Biochemist: The target is nucleoid-associated protein DEG43_13155 from Actinomycetota.

Target sequence: MNLGSILGAAQDMQAKVVESQQRLAAATVQGQSGGGAVQIDVNGGFQFQRVKIDPSVIDANDPEMLEDLILAALHDCSAQVEAAQSRENPVGGLDLGGLGGLGGLFGG

Starting nanobody: EVQLVESGGGLVQAGGSLRLSCAASGSISSRPFIGWYRQAPGKQRVVVASINYKGRTLYSNSVKGRFTISRDNAKNTVYLQMNSLKPEDTAVYYCWLELPSGDQYWGQGTQVTVSS

Folding the sequences together gives this model.
Amino acid sequence: MNLGSILGAAQDMQAKVVESQQRLAAATVQGQSGGGAVQIDVNGGFQFQRVKIDPSVIDANDPEMLEDLILAALHDCSAQVEAAQSRENPVGGLDLGGLGGLGGLFGG
Amino acid sequence: EVQLVESGGGLVQAGGSLRLSCAASGSISSRPFIGWYRQAPGKQRVVVASINYKGRTLYSNSVKGRFTISRDNAKNTVYLQMNSLKPEDTAVYYCWLELPSGDQYWGQGTQVTVSS
Repeated sequence: MNLGSILGAAQDMQAKVVESQQRLAAATVQGQSGGGAVQIDVNGGFQFQRVKIDPSVIDANDPEMLEDLILAALHDCSAQVEAAQSRENPVGGLDLGGLGGLGGLFGG
Repeated sequence: EVQLVESGGGLVQAGGSLRLSCAASGSISSRPFIGWYRQAPGKQRVVVASINYKGRTLYSNSVKGRFTISRDNAKNTVYLQMNSLKPEDTAVYYCWLELPSGDQYWGQGTQVTVSS
């Protein structure tokens, strides 16, 4: 087994992951809830960028409604980011977080 | 799984009224937000009105004062009373349910046509 070849393959994969993460950081997606009453902008790296709340859902006498809408919008954000990450995955579906006995090829 | 069935659509003259119903069934977790979207020909689906599990209502500005959303918890049914209808209200109306988990469920739609 050639140690240099193994290190080169690992470095190439790391470079591809970094490039993919840079593209994802530049891409914005939006989660929403309540038909747009709560909108949250997030990039493909899960960096949250903006929250917009329609004033009609702001009521100090019923904070639970806004809490539910925020939670739903956050879940929608997660779905949108995961979809964006799937489209940009440079390793063709390789599970970077592998949990098998070896933890994946690169300690994943 | 949640199933939503709309009814009550039809043809009505401008200034008239219709009442839409949405019967919800299946495994509905706590704290649903349920309501109505509409889609006019060639346009995107937009929210009309919604009601949460405590009865708190939301309305789009285009329908405030004309439409009233309500619910009957015993029948697991949500209603949209549409008064003072305008030709601009012509659309397919979809019942919609949203959970705090972000899950969304949609009905098949019911056509509302408002003639001038």

Structural biologist: Every structure and outcome here is a model's prediction, with nothing measured at the bench.

Biochemist: What does the first step, p.Ser30Arg + p.Asn52Ser + p.Leu58Ile in the binder, do?

Structural biologist: Ser30 has no stable contact, Asn52 grazes target Asp62 and Met65, and Leu58 lies against target Ser56, Val57 and Met65. Predicted affinity rises, making this the template, the design that further mutations build on. Ser52 settles against Met65, Ile58 leaves it, and Arg30 stays free. Binder Arg31 gains contact with target Glu64 as binder Tyr53 loses its hydrogen bond there. The smaller serine may fit better, but no mutation is isolated.

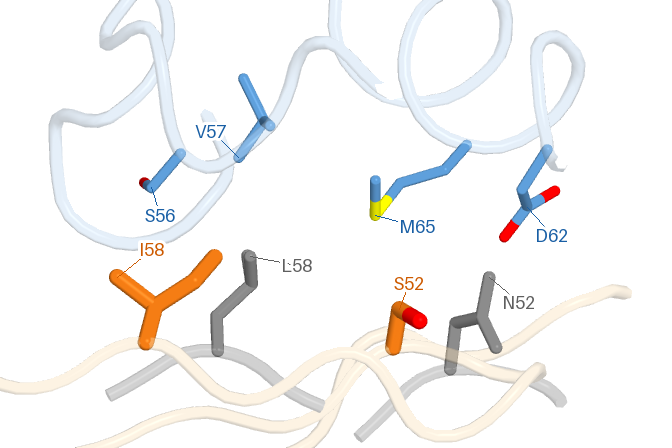
Binder p.Leu58Ile and p.Asn52Ser, old side chains gray and new ones orange, with target Ser56, Val57, Asp62 and Met65 in blue. In every panel, a dashed line is a polar contact in that particular model; only those that persist from model to model count as bonds in the text.

Biochemist: What about p.Arg31Tyr + p.Glu98Gln + p.Leu99Ala?

Structural biologist: Arg31 forms salt bridges with target Glu64 and Asp68. Glu98 touches target Ser33 and Ala72 and hydrogen-bonds to the Gly34 backbone; Leu99 grazes Ala72. Predicted affinity falls sharply, and the model cannot place the binder reliably. Losing the salt bridges is a plausible cause.

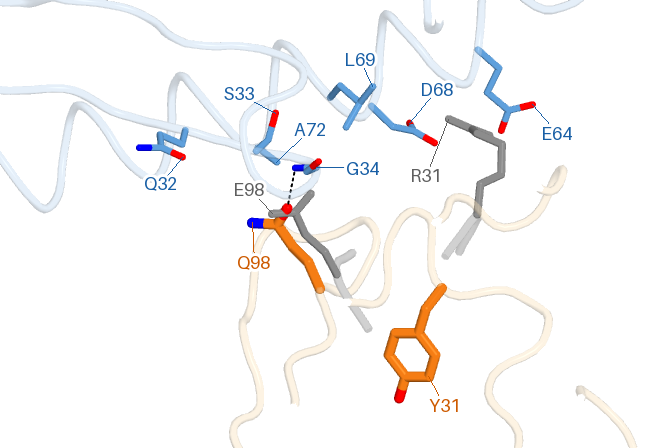
p.Glu98Gln and p.Arg31Tyr, with target Ser33, Gly34, Glu64 and Asp68.

Biochemist: And p.Ile58Val + p.Gly102Asp?

Structural biologist: Ile58 rests on target Ser56 and Val57, while Gly102 skims target Ala72 and His75. This comes out behind in the prediction. The shorter Val58 loses Val57, and binder Glu98 loses Ala72. Asp102 meets Ala72 and target Asp76, whose like charge probably repels it.

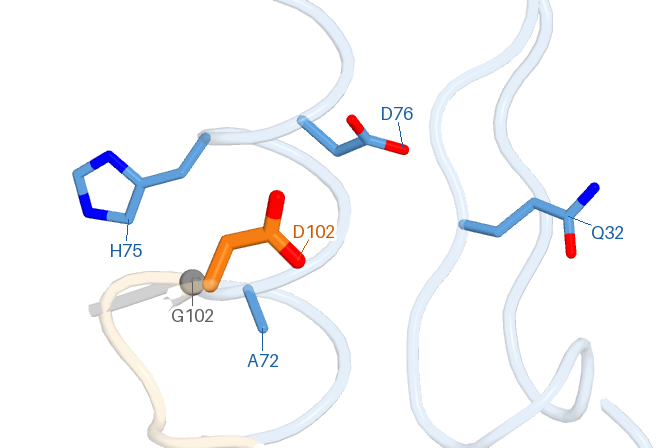
p.Gly102Asp, with target Ala72, His75 and Asp76.

Biochemist: How does p.Phe33Tyr + p.Ile58Leu fare?

Structural biologist: Phe33 contacts target Gly34, Met65 and Leu69; Ile58 contacts target Ser56 and Val57. The pair is predicted to diminish binding. Tyr33 loses Met65, Leu58 makes only glancing contacts, and binder Arg56 loses its hydrogen bond to target Ser56. Looser packing may be responsible.

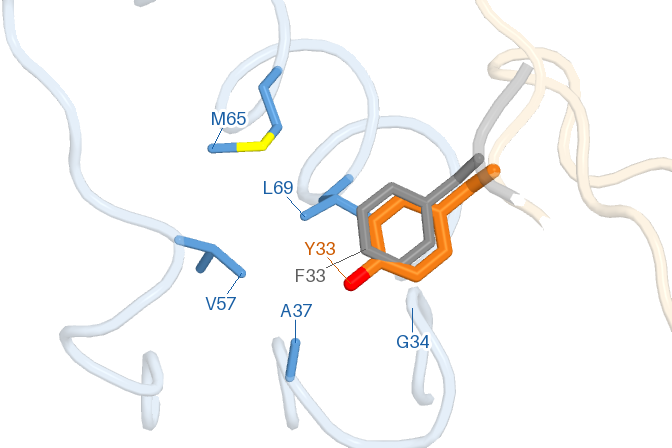
p.Phe33Tyr, with target Gly34, Met65 and Leu69.

Biochemist: What follows from p.Phe33Leu + p.Ser52Thr + p.Ser101Thr?

Structural biologist: Phe33 has those same partners, Ser52 touches target Met65, and Ser101 brushes target His75. The variant is much less likely to bind, by the model. Leu33 keeps only Gly34, while both threonines preserve the old contacts. Binder Tyr37 and Trp96 gain target Gly35, but packing is lost at target Glu64 and Ala72, suggesting a shifted fit.

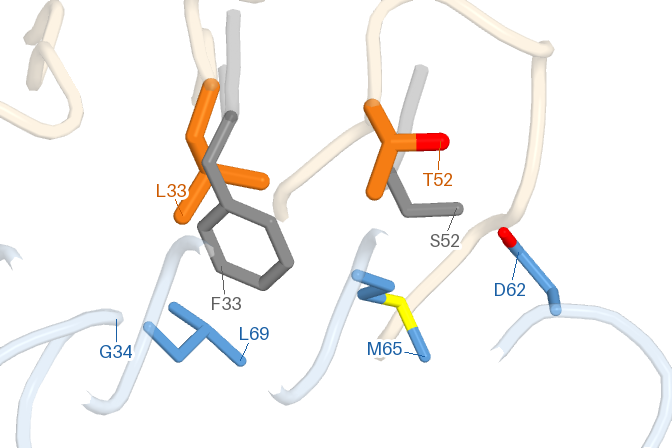
p.Phe33Leu and p.Ser52Thr, with target Gly34, Met65 and Leu69.

Biochemist: And p.Arg31Tyr + p.Ser101Gly?

Structural biologist: Arg31 pairs with target Glu64 and Asp68, whereas Ser101 hardly reaches target His75. This is predicted to be severely damaging, with no dependable pose. Tyrosine cannot replace arginine's charge, and glycine may also loosen CDR3.

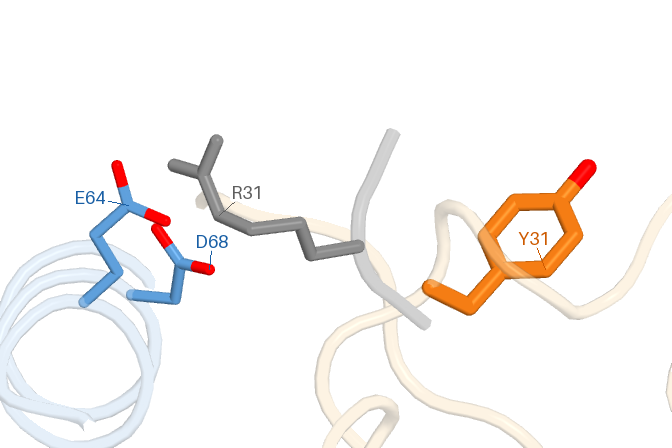
p.Arg31Tyr overlaid on the template's pose, with target Glu64 and Asp68.

Biochemist: What of p.Arg31Gln + p.Ser52Asn + p.Arg56Asn?

Structural biologist: Arg31 holds those acids, and Ser52 touches target Met65. Arg56 also touches Met65, bridges to target Asp59 and hydrogen-bonds to the target's Ser56 backbone. Predicted affinity falls steeply, and the placement is uncertain. Removing positive charge from both loops may be costly against this acidic surface.

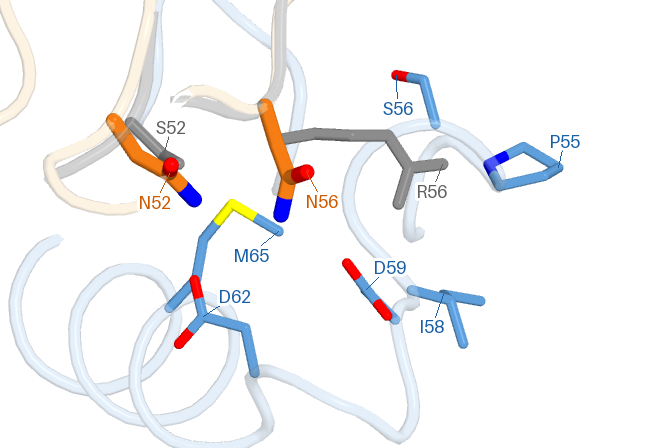
p.Arg56Asn and p.Ser52Asn overlaid on the template's pose, with target Asp59, Asp62 and Met65.

Biochemist: How about p.Ser52Thr + p.Ile58Leu + p.Gly102Ile?

Structural biologist: Ser52 meets target Met65, Ile58 meets target Ser56 and Val57, and Gly102 skims target Ala72 and His75. The prediction puts this far behind, without a convincing pose. Added bulk at 52 or 102 could crowd the interface.

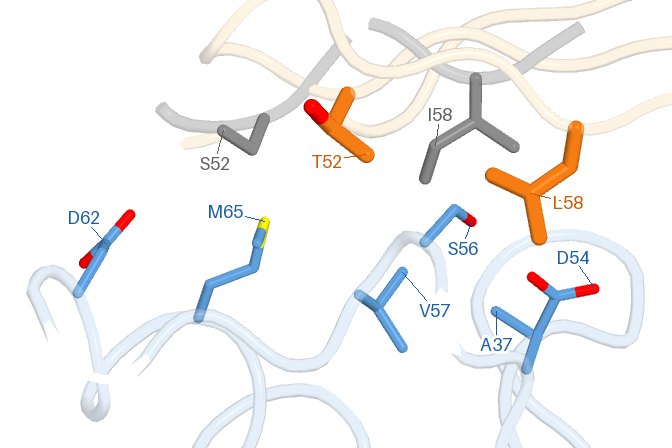
p.Ile58Leu and p.Ser52Thr, with target Ser56, Val57 and Met65.

Biochemist: And p.Arg31Leu + p.Trp96Phe + p.Leu99Gly?

Structural biologist: Arg31 has its salt bridges, Trp96 lies on target Gly34, and Leu99 grazes target Ala72. Binding becomes far less likely, by the model. No reliable complex emerges, perhaps because the charge and the broad tryptophan ring go together.

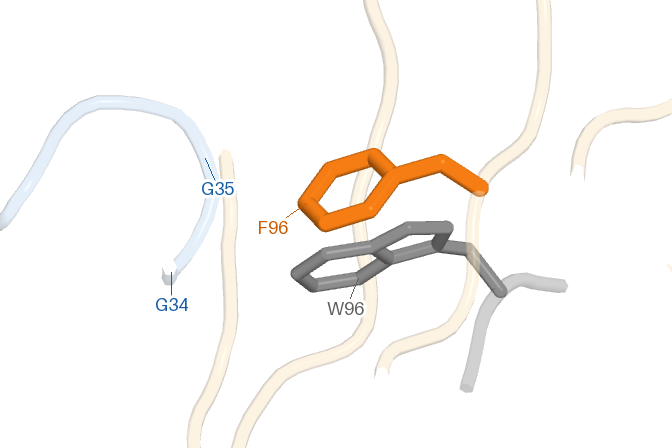
p.Trp96Phe, with target Gly34 and Gly35.

Biochemist: What about p.Phe33Leu + p.Arg56Ser + p.Gly102Ala?

Structural biologist: Phe33 contacts target Gly34, Met65 and Leu69; Arg56 engages target Ser56, Asp59 and Met65; Gly102 skims target Ala72 and His75. The set is predicted to boost binding and becomes the template. Binder Ser56 hydrogen-bonds to target Asp59 and Asp62 while keeping Met65, Ala102 sits against Ala72, and binder Lys54 bonds to the target's Asn61 backbone. These gains apparently outweigh reduced packing by binder Leu33, Ile58 and Glu98.

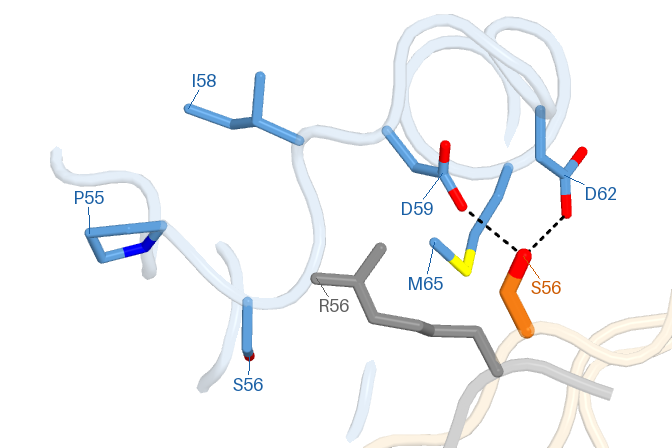
p.Arg56Ser, with target Asp59, Asp62 and Met65.

Biochemist: What does p.Arg31Leu + p.Leu99Asn + p.Ser101Leu do?

Structural biologist: Arg31 still bridges to target Glu64 and Asp68; Leu99 and Ser101 brush target Ala72 and His75, respectively. Predicted affinity falls a long way, leaving the pose unresolved. Leucine's inability to pair with acids is one likely factor.

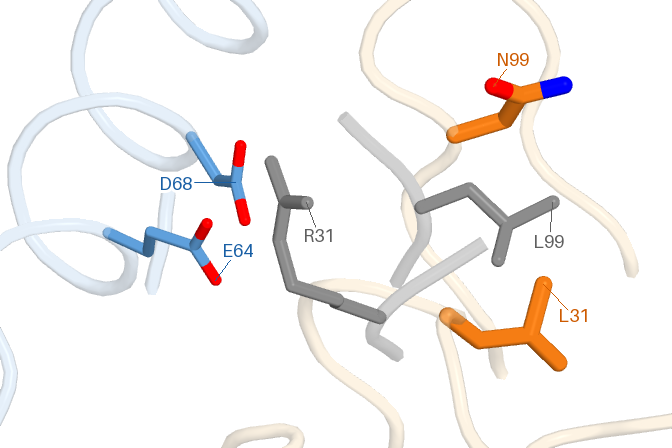
p.Arg31Leu and p.Leu99Asn, with target Glu64 and Asp68.

Biochemist: And p.Arg31Gly + p.Lys54Arg + p.Leu99Phe?

Structural biologist: Arg31 and Leu99 start as before, and Lys54 engages target Asn61 and Asp62. This step is predicted to be damaging. Arg54 and Phe99 keep the old contacts and binder Leu33 gains target Leu69, but Gly31 scarcely reaches target Asp68, which points to the missing salt bridges.

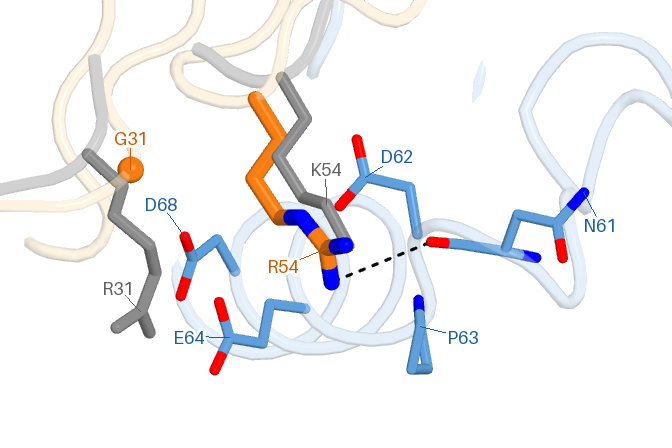
p.Lys54Arg and p.Arg31Gly, with target Asn61, Asp62, Glu64 and Asp68.

Biochemist: How does p.Pro32Ala + p.Asp103Arg fare?

Structural biologist: Neither original residue touches the target consistently. The pair comes out ahead in the prediction and becomes the template. The replacements make no stable contact either, so contacts do not explain it. A more positive binder might suit this acidic target.

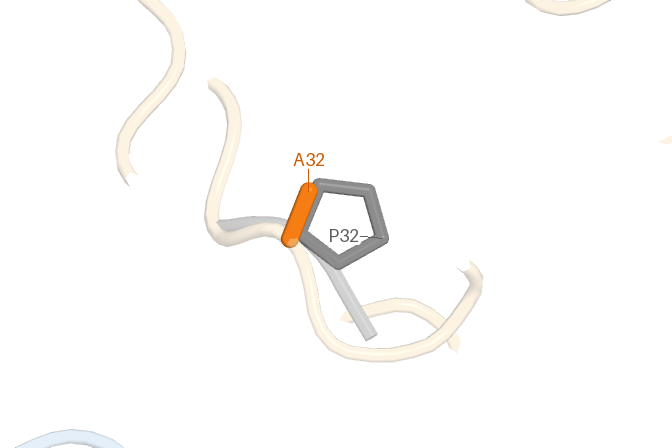
p.Pro32Ala, with no target residue near enough to draw.

Biochemist: What of p.Ser52Met + p.Leu99Val?

Structural biologist: Ser52 now hydrogen-bonds to target Asp62 and touches Met65; Leu99 grazes target Ala72. These mutations are predicted to diminish binding greatly, and no trustworthy pose remains. Methionine lacks the hydroxyl and may be too large.

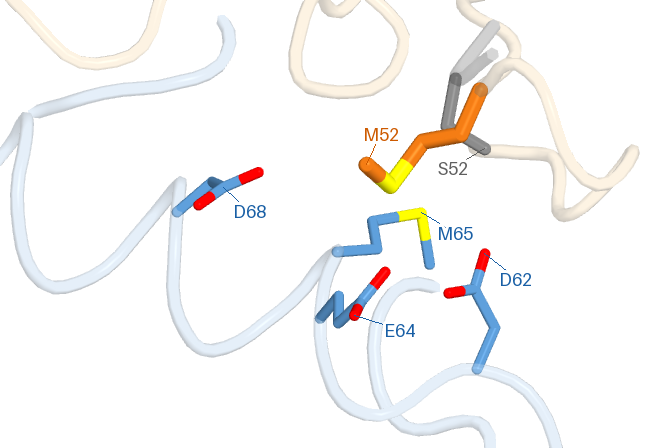
p.Ser52Met, with target Asp62 and Met65.

Biochemist: And p.Ser56Tyr + p.Pro100Gln + p.Ser101Gly?

Structural biologist: Binder Ser56 bonds to target Asp59 and Asp62. Pro100 rests on target Asp68 and shares a backbone hydrogen bond with Ala72; Ser101 brushes target His75. The variant lands far behind in the prediction, with no clear placement. Tyrosine may crowd the acids, while the other mutations could make CDR3 too flexible.

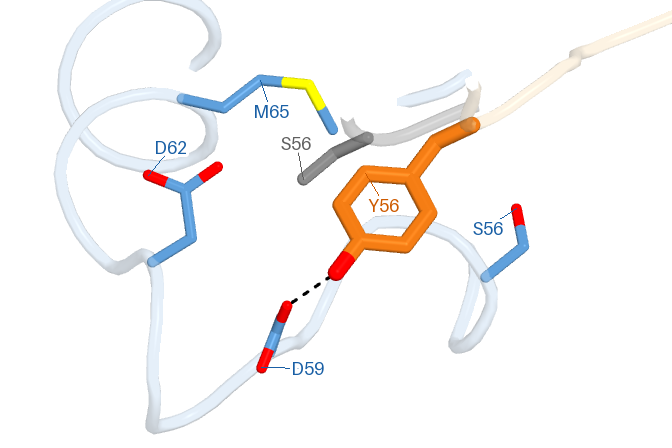
p.Ser56Tyr, with target Asp59, Asp62 and Met65.

Biochemist: What follows from p.Trp96Phe + p.Ala102Gln?

Structural biologist: Trp96 covers target Gly34, and Ala102 now contacts target Ala72 and Asp76. Predicted affinity falls sharply. Gln102 retains both partners, but Phe96 has no lasting contact, suggesting its smaller ring cannot reach the target's glycine loop.

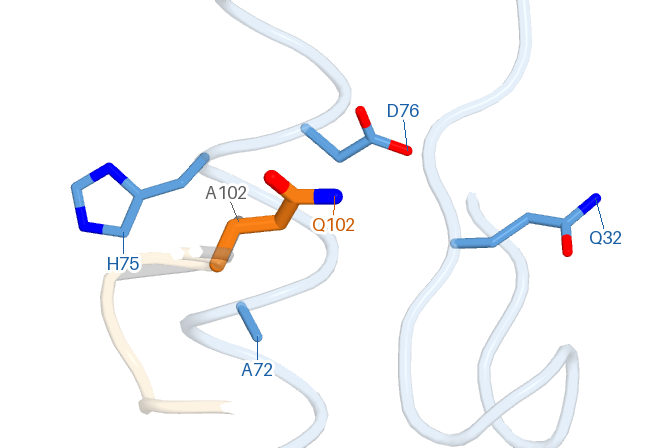
p.Ala102Gln, with target Ala72, His75 and Asp76.

Biochemist: How about p.Arg31Lys + p.Ala102Val?

Structural biologist: In this template Arg31 bridges to target Asp68, and Ala102 touches target Ala72 and Asp76. The pair is predicted to be highly damaging. Lys31 keeps the bridge, Val102 trades Ala72 for target His75, and binder Pro100 gains target Leu71. Valine's branching may disturb the fit, or arginine's shape may matter beyond its charge.

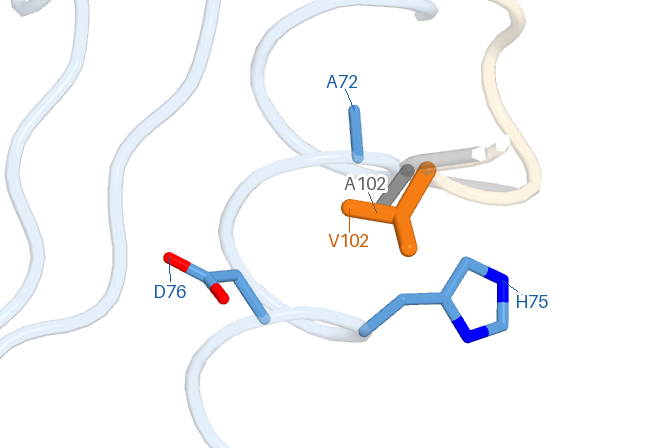
p.Ala102Val, with target Ala72, His75 and Asp76.

Biochemist: And p.Ser56Asn + p.Ser101Thr + p.Ala102Gly?

Structural biologist: Binder Ser56 bonds to target Asp59 and Asp62, Ser101 brushes target His75, and Ala102 sits as before. The model rates this less likely to bind. Asn56 loses Asp59, Gly102 makes only faint contact, and Thr101 changes little. Binder Lys54 gains a salt bridge to Asp62 as binder Ser52 loses its bond there. The losses probably dominate.

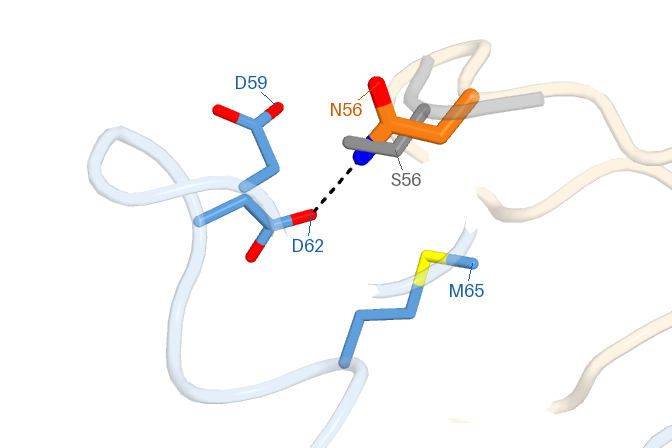
p.Ser56Asn, with target Asp59, Asp62 and Met65.

Biochemist: What does p.Ser56Asp + p.Leu99Val do?

Structural biologist: Binder Ser56 holds the same aspartates, and Leu99 grazes target Ala72. Predicted affinity falls steeply, with no credible pose. A carboxylate beside those acids would probably be repelled.

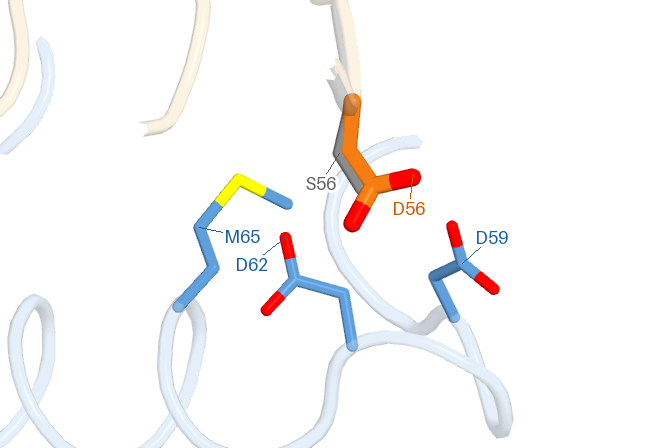
p.Ser56Asp overlaid on the template's pose, with target Asp59, Asp62 and Met65.

Biochemist: Which design is best overall?

Structural biologist: The template from step 13, carrying p.Ser30Arg + p.Pro32Ala + p.Phe33Leu + p.Asn52Ser + p.Arg56Ser + p.Leu58Ile + p.Gly102Ala + p.Asp103Arg, numbered sequentially along the nanobody. It comes out far ahead of the start in the prediction, with a confidently modelled interface.

Its sequence: EVQLVESGGGLVQAGGSLRLSCAASGSISRRALIGWYRQAPGKQRVVVASISYKGSTIYSNSVKGRFTISRDNAKNTVYLQMNSLKPEDTAVYYCWLELPSARQYWGQGTQVTVSS

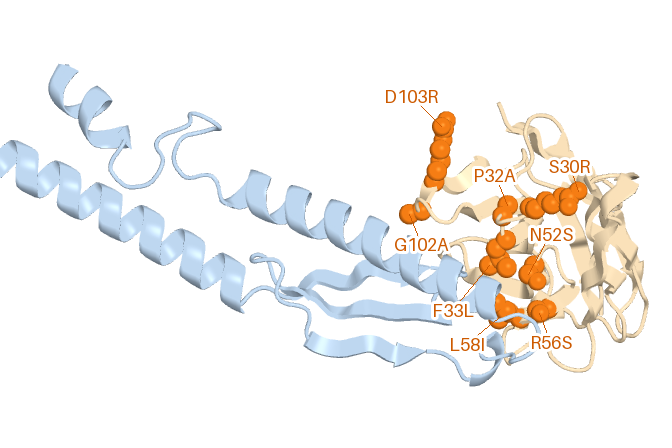
The whole final complex, target pale blue and binder pale orange, with side chains that differ from the start as orange spheres.

Biochemist: So what does this target want from a binder?

Structural biologist: The predictions favor arginine at binder position 31 against target Asp68, and small hydrogen-bond donors in CDR2: Ser52 for target Asp62, and Ser56 for target Asp59 and Asp62, both also resting on Met65. Beside them, Lys54 meets target Asp62 and Ile58 gives hydrophobic contact with target Val57.

At the target's Ser33, Gly34 and Gly35, they favor keeping binder Val47, the broad ring of Trp96 and the hydrogen-bonding Glu98. Along the target helix from Asp68 to Asp76, they favor rigid Pro100 and compact Ala102.

They disfavor replacing binder Arg31, shrinking Trp96, enlarging Ser52, Ser56 or Ala102, and putting acids at 56 or 102. Because mutations always come in groups here, each single-position preference remains an inference.